User: How can a small helical binder grip a site that combines a greasy helix with a cluster of lysines? The target is a DUF4129 domain-containing protein from Halomonas.

Target sequence: MADILSWTSLAMTGAGLFVGHILGRKQEKDNRNYHALVPIKEKLYAALDNKRDYVGWQAPTEEDIHRAIARLSKKKALKLSPLFSEYIDAQTFCLRTSEYGEPDFTVEQMSRYRQAADDLLKNL

Starting binder: SEEFIKNFRQYLNAIAQYLKDVEDDVDDGAVDDDDAEDEIQDIEGLLEQSEILAFILLKLFPSEEAEKLAKQQEELKKMMIRIIKKLLAHQ

Predicted starting complex, target first:
């Protein structure tokens, strides 16, 4: 009787540890996603806080976003994909210069960029 | 004993939530190929383990609650098999 109860307790403890291992792996993935996004989040805060009429050096670049995507789980990357795409597209218009090196974008394009940056930050 | 039943109930509830999350990800196409292999192995382990524990429960601690939990395990088994098939097809 006591040996049977000890075996059932051991079996249930082992089952709990296995479930704990599975959930811990899930938590580790969530932590990796968080850390992949911290640099983007920090740069977005800096870019939006200044309210500049141009894309500053502090803003996330397309390369920064691709680097983050490479570290994200597929689930998180798919969820953020439309927001990343809109941010990159909107930023690209605001990086254009004329052949004389002057800014070549409209106030409306800059407004689109700021909205895209804000929408992205709110969903990180 | 009552402690085994309590722990098995908590175990099944944790599995149920985990499987729901996995199936949602699979249905949304949000499963990495590397993760799919790990998920299959994990779910196969849960299937085998939960079957053994349900057998132990019904043999050693029979009760109305034990039969309810064994029925819950049978439903989770169906769900596990379904998810494994989806994960294999996803590759």
């Amino acid at each position: 009787m006591a040996d049977i109860l000890s075996w059932t307790s051991l079996a249930m403890t082992g089952a709990g540890l296995f479930v704990g291992h599975i959930l811990g792996r899930k938590q580790e993935k969530d932590n990796r996603n968080y850390h992949a996004l911290v640099p983007i989040k920090e740069k977005l805060y800096a870019a939006l806080d200044n309210k500049r009429d141009y894309v500053g050096w502090q803003a996330p670049t397309e390369e920064d976003i691709h680097r983050a995507i490479a570290r994200l789980s597929k689930k998180k990357a798919l969820k953020l994909s439309p927001l990343f795409s809109e941010y990159i597209d909107a930023q690209t218009f605001c990086l254009r210069t004329s052949e004389y090196g002057e800014p070549d974008f409209t106030v409306e394009q800059m407004s689109r960029y700021r909205q895209a940056a804000d929408d992205l930050l709110k969903n990180l | 004993s009552e402690e085994f039943i309590k722990n098995f109930r908590q175990y099944l509830n944790a599995i149920a939530q985990y499987l729901k999350d996995v199936e949602d990800d699979v249905d949304d196409g949000a499963v990495d190929d590397d993760d799919a292999e790990d998920e299959i192995q994990d779910i196969e382990g849960l299937l085998e383990q939960s079957e053994i524990l349900a057998f132990i429960l019904l043999k050693l601690f029979p009760s109305e609650e034990a039969e309810k939990l064994a029925k819950q395990q049978e439903e989770l088994k169906k769900m596990m098999i379904r998810i494994i098939k989806k994960l294999l097809a996803h590759q």

Reply: Nonpolar surfaces generally need covering, while charges need water or polar partners. All structures and binding effects here are predictions, not measurements. Every mutation is in the binder, and each mutant is compared with the template, the best design so far.

User: If the template acquires p.Gly45Ile and p.Gln49Met, which way would binding move?

Reply: Upward, by prediction, so both carry forward. In helix 2, Gly45 hardly reaches target Phe18, whereas isoleucine rests against it. Met49 keeps glutamine's contacts with target Ala15 and Phe18. Together they plausibly cover this greasy patch better.

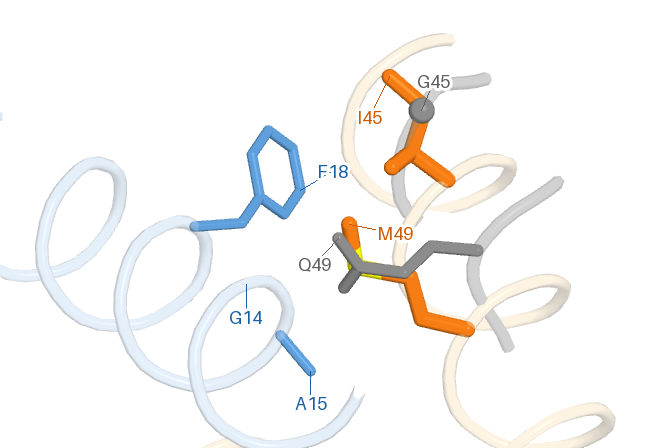
Mutations p.Gly45Ile and p.Gln49Met by target Gly14, Ala15 and Phe18, with old side chains gray, new ones orange and target residues blue. Here and below, any dashes link polar atoms that lie close in one sampled model; some don't hold up in repeat predictions, and the text doesn't count them.

User: Do p.Ala14Glu, p.Gly29Asn and p.Ala30Ile impair binding?

Reply: No, predicted binding improves, and all three join the template. Glu14 in helix 1 reaches target Val19, which alanine only grazes. In the loop, Asn29 makes no lasting contact, but Ile30 extends alanine's contact with target Lys79 to Lys75 and Leu78. Lysine's hydrocarbon stem may suit such packing.

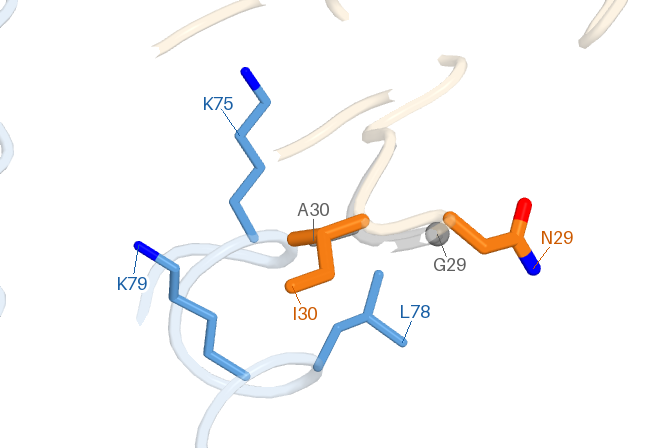
Mutations p.Ala30Ile and p.Gly29Asn near target Lys75, Leu78 and Lys79.

User: True or false: a mutant with p.Phe8Met, p.Asp42Asn and p.Leu60Phe would outperform the template.

Reply: False, it is predicted to underperform badly. Met8 touches target Met12 more than phenylalanine does, and Phe60, like leucine, meets target Ile4. Asn42 stays against target Phe18 and Ile22 but loses aspartate's salt bridge to Arg25. No single cause is isolated.

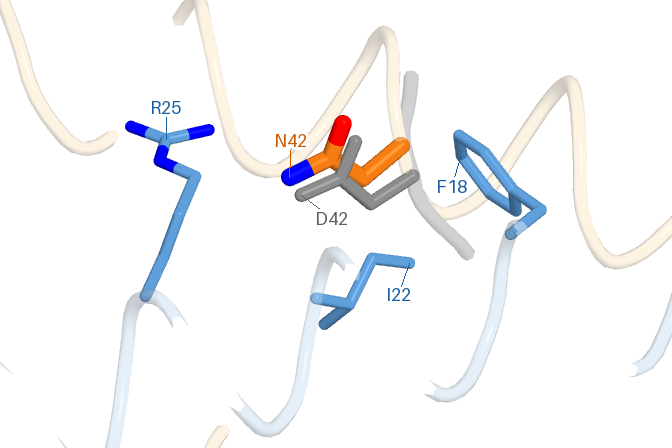
Mutation p.Asp42Asn beside target Phe18, Ile22 and Arg25.

User: True or false: p.Asp34Phe with p.Glu39Ala would boost affinity.

Reply: False; predicted affinity drops sharply. These helix 2 acids pair with target Lys74 and Lys75, respectively, and neither replacement finds a partner. Losing those pairs with nothing in return may be the cost.

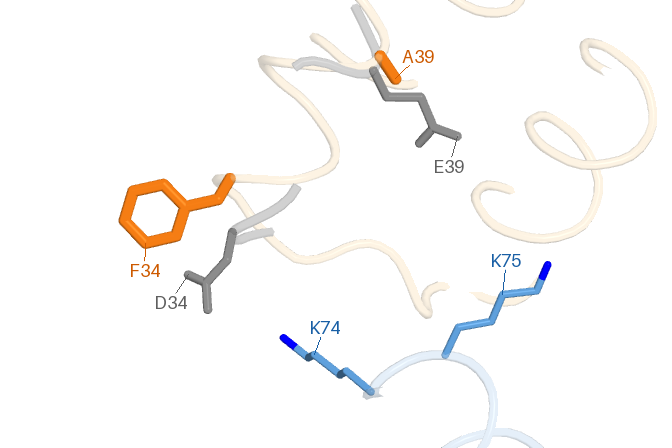
Mutations p.Asp34Phe and p.Glu39Ala near target Lys74 and Lys75.

User: Where would p.Asn7Gln, p.Asp42Asn and p.Lys59Arg take binding?

Reply: Far downward, most likely. Gln7 keeps asparagine's contact with target Met12, and position 59 stays off the interface. The bridge to target Arg25 disappears, as do others to Lys74, Lys75 and Lys79, so blame is hard to assign.

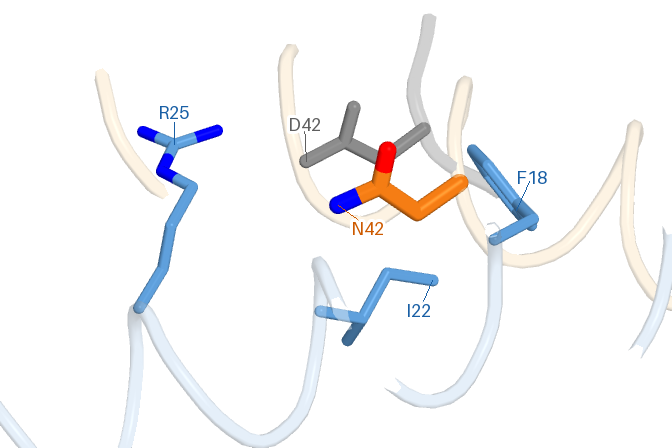
Mutation p.Asp42Asn with target Phe18, Ile22 and Arg25.

User: Do p.Phe8Met, p.Asp42Asn and p.Gln72Arg impair binding?

Reply: Yes, predicted binding is impaired. Met8 gains contact with target Met12, but Asn42 retains only Ile22, giving up Phe18 and Arg25. Position 72, in helix 3, engages the target in neither form.

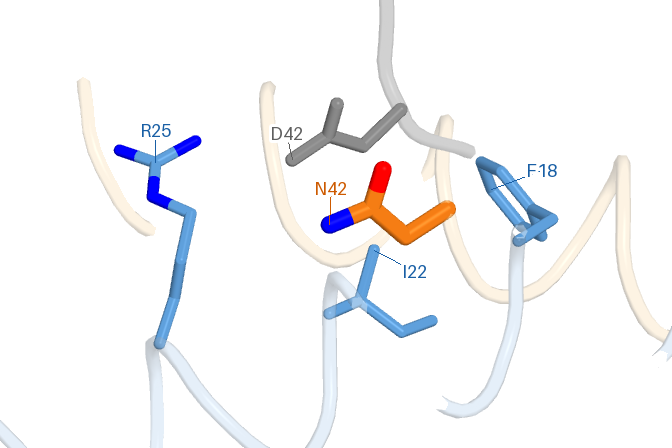
Mutation p.Asp42Asn facing target Phe18, Ile22 and Arg25.

User: Would p.Phe8Gln, p.Tyr11Phe and p.Glu14Met outperform the template?

Reply: No, this helix 1 mutant is expected to underperform. Position 8 still only brushes target Met12, and position 14 still meets Val19. Phe11 holds target Ala15 and Val19 but loses tyrosine's contact with Met12, perhaps leaving it less covered.

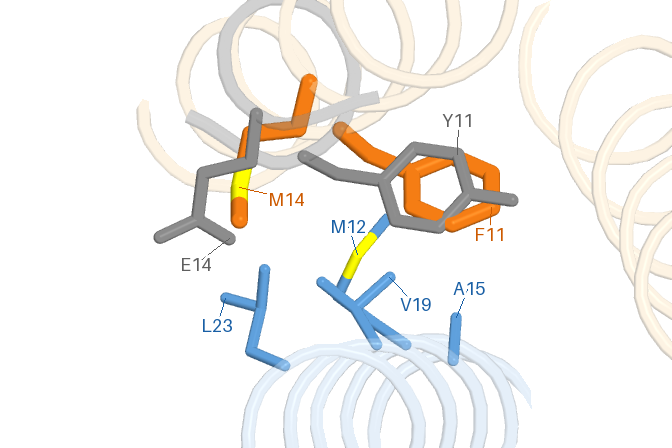
Mutations p.Tyr11Phe and p.Glu14Met along target Met12, Ala15, Val19 and Leu23.

User: True or false: p.Asn7Phe, p.Asp42Ile and p.Met49Ile would boost affinity.

Reply: False; predicted affinity plunges. The original residues touch target Met12, Ala15, Phe18, Ile22 and Arg25, but the mutant cannot be placed reliably, so no new contacts explain the fall.

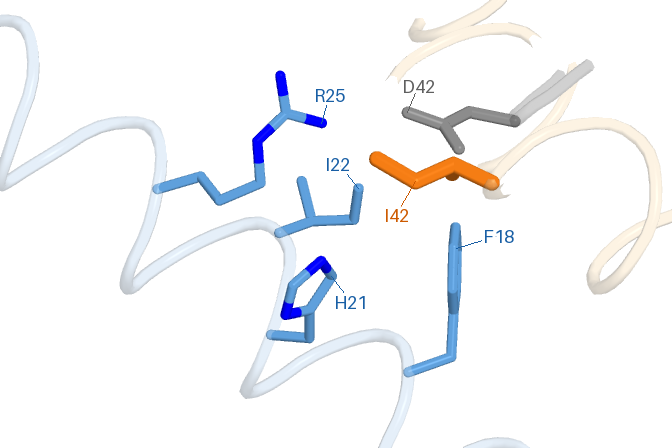
Mutation p.Asp42Ile near target Phe18, His21, Ile22 and Arg25.

User: With p.Asp42Glu, p.Met49Ala and p.Ile56Leu, which way would binding move?

Reply: Downward, most likely. Glu42 preserves aspartate's contacts, including the bridge to target Arg25, and Leu56 still meets target Thr8. Little Ala49 loses target Phe18 and scarcely reaches Ala15, making lost packing the likeliest explanation.

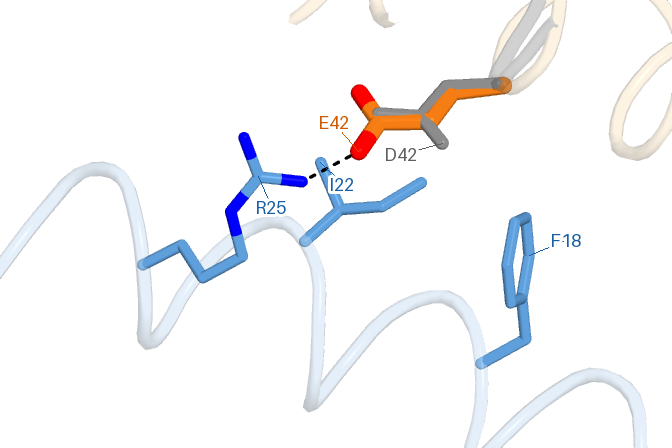
Mutation p.Asp42Glu beside target Phe18, Ile22 and Arg25.

User: Do p.Tyr11Gln and p.Met49Phe impair binding?

Reply: Yes, in the prediction. Phe49 adds target Gly14 to methionine's contacts, but Gln11 keeps only Ala15, surrendering Met12 and Val19. The missing tyrosine ring may outweigh that gain, or Phe49 may fit poorly.

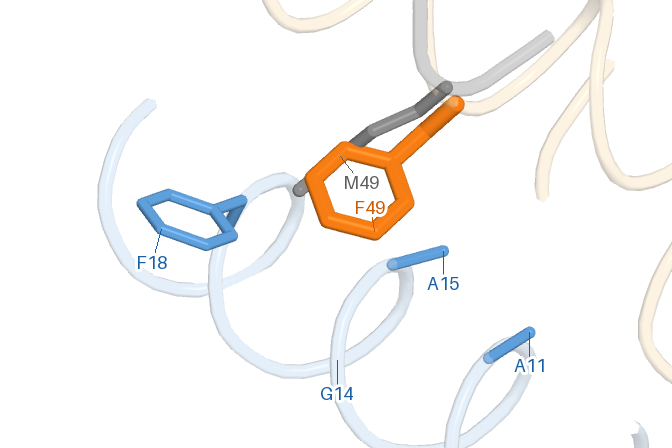
Mutation p.Met49Phe by target Ala11, Gly14, Ala15 and Phe18.

User: True or false: p.Glu39Tyr with p.Asp42Asn would outperform the template.

Reply: True, it is predicted to, and becomes the template. Tyr39 trades a salt bridge with target Lys75 for packing against Lys26. Asn42 keeps target Phe18 and Ile22 without the Arg25 bridge. Bridges to target Lys74 and Lys79 also go, while helix 1 gains contact with Met12 and Leu23. Packing can apparently outweigh charge pairs, so the earlier Asn42 setbacks cannot simply be blamed on losing Arg25.

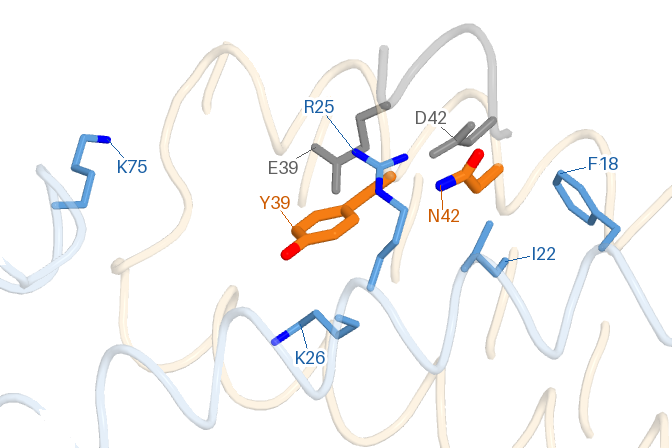
Mutations p.Asp42Asn and p.Glu39Tyr among target Phe18, Ile22, Arg25, Lys26 and Lys75.

User: Would p.Phe8Leu, p.Asn42Leu and p.Leu53Phe boost affinity?

Reply: No; computed affinity falls steeply. In the template, Phe8 and Leu53 meet target Met12, Leu53 also meets Ala11, and Asn42 touches Phe18 and Ile22. The mutant has no trustworthy binding arrangement, leaving the cause unclear.

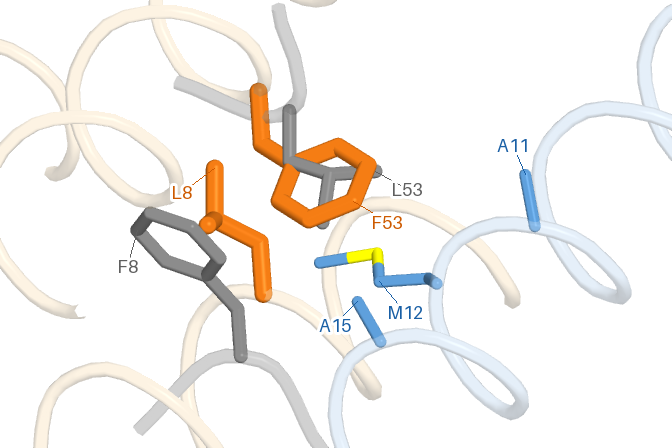
Mutations p.Leu53Phe and p.Phe8Leu near target Ala11, Met12 and Ala15.

User: If the template acquires p.Asn29Tyr and p.Ile30Arg, where does binding go?

Reply: Far downward, most likely. Ile30 nestles against target Lys75, Lys76 and Lys79, whereas arginine only skims Lys79, possibly repelled by like charges. Tyr29 loses asparagine's faint touch on target Lys75. The binder's hydrogen bonds involving backbone at target Lys75 and Lys79 vanish, despite new salt bridges to Lys75.

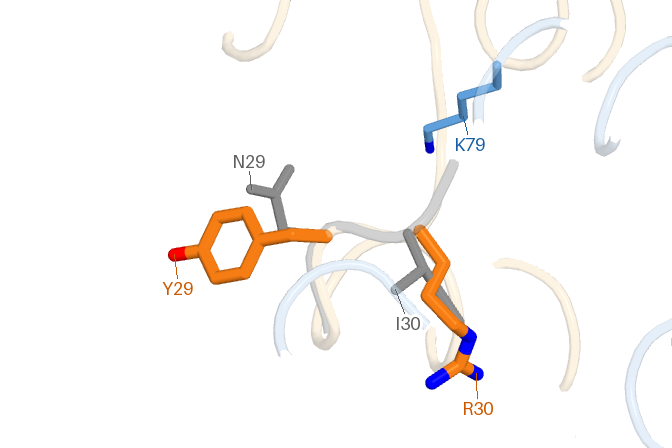
Mutations p.Ile30Arg and p.Asn29Tyr near target Lys79, with the old binder overlaid on the new pose.

User: Do p.Ile5Thr and p.Ile15Val impair binding?

Reply: No; predicted binding is left about intact, and the template stays. In helix 1, position 5 has no stable target contact either way. Val15 meets target Val19 more fully than isoleucine does, without evident benefit.

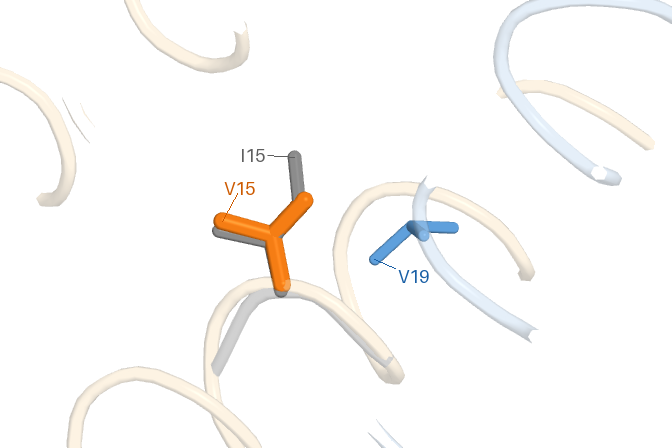
Mutation p.Ile15Val beside target Val19.

User: True or false: p.Ile15Val with p.Asp28Ala would outperform the template.

Reply: False, the two are predicted to roughly tie. Val15 again meets target Val19. Ala28 retains the hydrogen bond to target Lys79, presumably because that bond uses the binder's backbone and needs no acidic side chain.

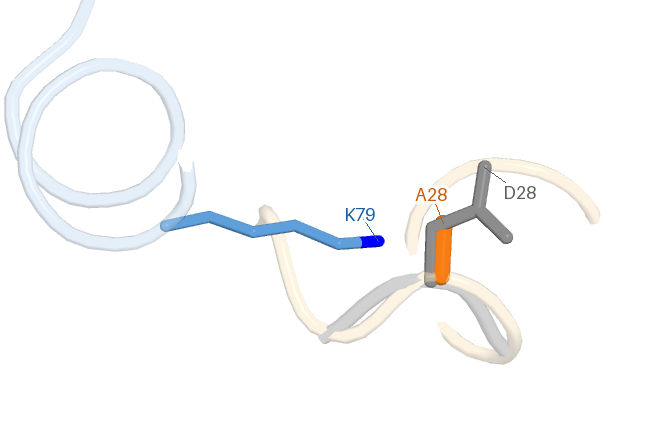
Mutation p.Asp28Ala beside target Lys79.

User: True or false: p.Ile15Val with p.Ile30Phe would boost affinity.

Reply: False; expected affinity goes down. Val15 meets target Val19 as in the tied mutants, which points to Phe30. The ring keeps target Lys76 and Lys79 but loses Lys75, and the neighboring backbone hydrogen bonds disappear. Shape seems to matter here as well as greasiness.

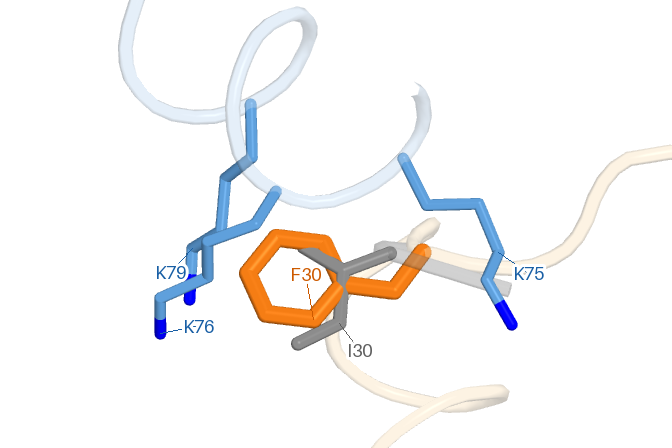
Mutation p.Ile30Phe among target Lys75, Lys76 and Lys79.

User: Which way would p.Phe8Met, p.Ile15Val and p.Leu47Lys move binding?

Reply: Probably nowhere; it stays about flat. Met8 takes over phenylalanine's contact with target Met12, Val15 meets Val19, and position 47 remains outside the interface. Methionine thus looks tolerable at position 8.

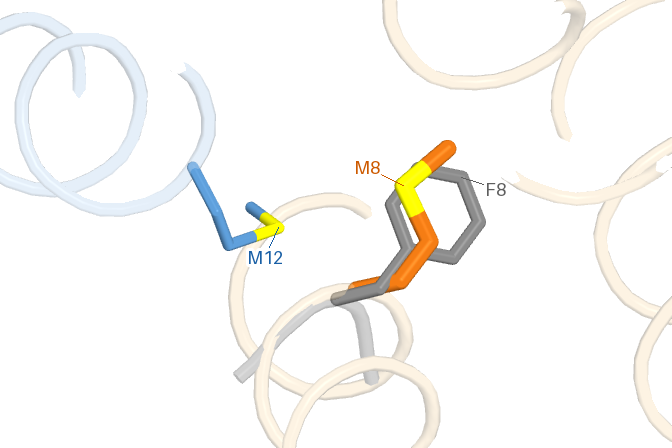
Mutation p.Phe8Met beside target Met12.

User: Do p.Val22Leu and p.Phe61Ile impair binding?

Reply: Yes, severely, by prediction. Leu22 keeps valine's contact with target Lys26, though binder Asp21 loses its own. In the loop after helix 2, Ile61 loses phenylalanine's hold on target Leu5. That contact also vanishes in the previous, tied mutant, so it alone hardly explains the drop.

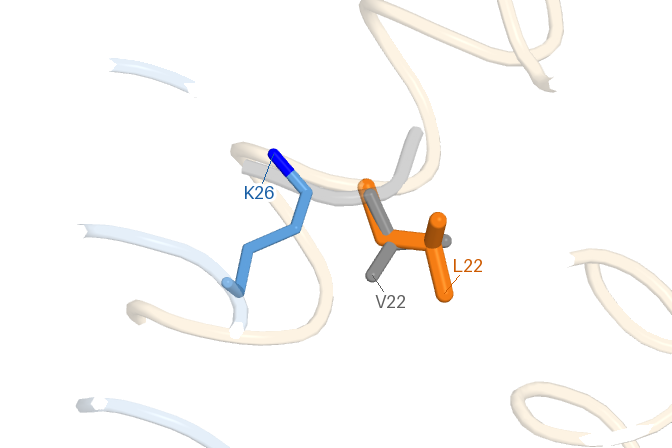
Mutation p.Val22Leu beside target Lys26.

User: Which design comes out best?

Reply: The template carrying p.Ala14Glu, p.Gly29Asn, p.Ala30Ile, p.Glu39Tyr, p.Asp42Asn, p.Gly45Ile and p.Gln49Met. It is predicted to bind far better than the starting design, with a confidently modelled interface.

Final binder: SEEFIKNFRQYLNEIAQYLKDVEDDVDDNIVDDDDAEDYIQNIEILLEMSEILAFILLKLFPSEEAEKLAKQQEELKKMMIRIIKKLLAHQ

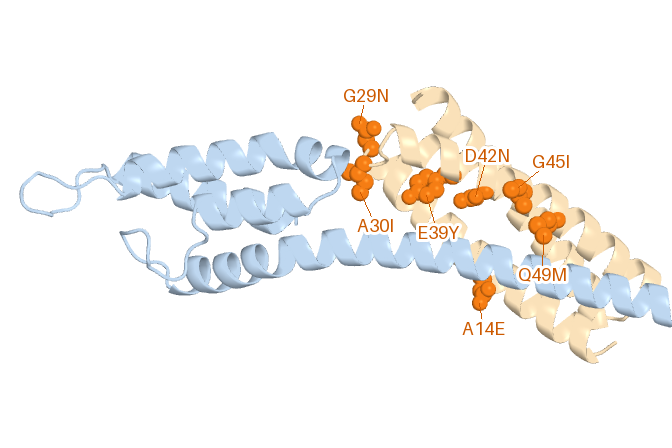
The whole final complex, with the target pale blue, the binder pale orange and side chains differing from the start as orange spheres.

User: What does this target want from a binder?

Reply: The predictions favor broad cover of its greasy helix: binder Tyr11 over target Met12, Ala15 and Val19, and nonpolar Ile45, Leu46, Met49 and Leu53 along the face from target Ala11 to Ile22. Binder Phe4, Phe8 and Phe61 cover the helix's start.

Around the target's lysines, they favor packing from binder Tyr39 and branched Ile30, with backbone hydrogen bonds nearby and salt bridges from binder Asp25, Asp33 and Asp35. Polar Asn42 suits the design when paired with Tyr39.

They disfavor arginine or phenylalanine at binder position 30, smaller side chains at 11 or 49, and removing acids without replacement contacts. Mutants with isoleucine or leucine at 42 also fare badly. Because the mutations come in groups, these single-position preferences remain inferences.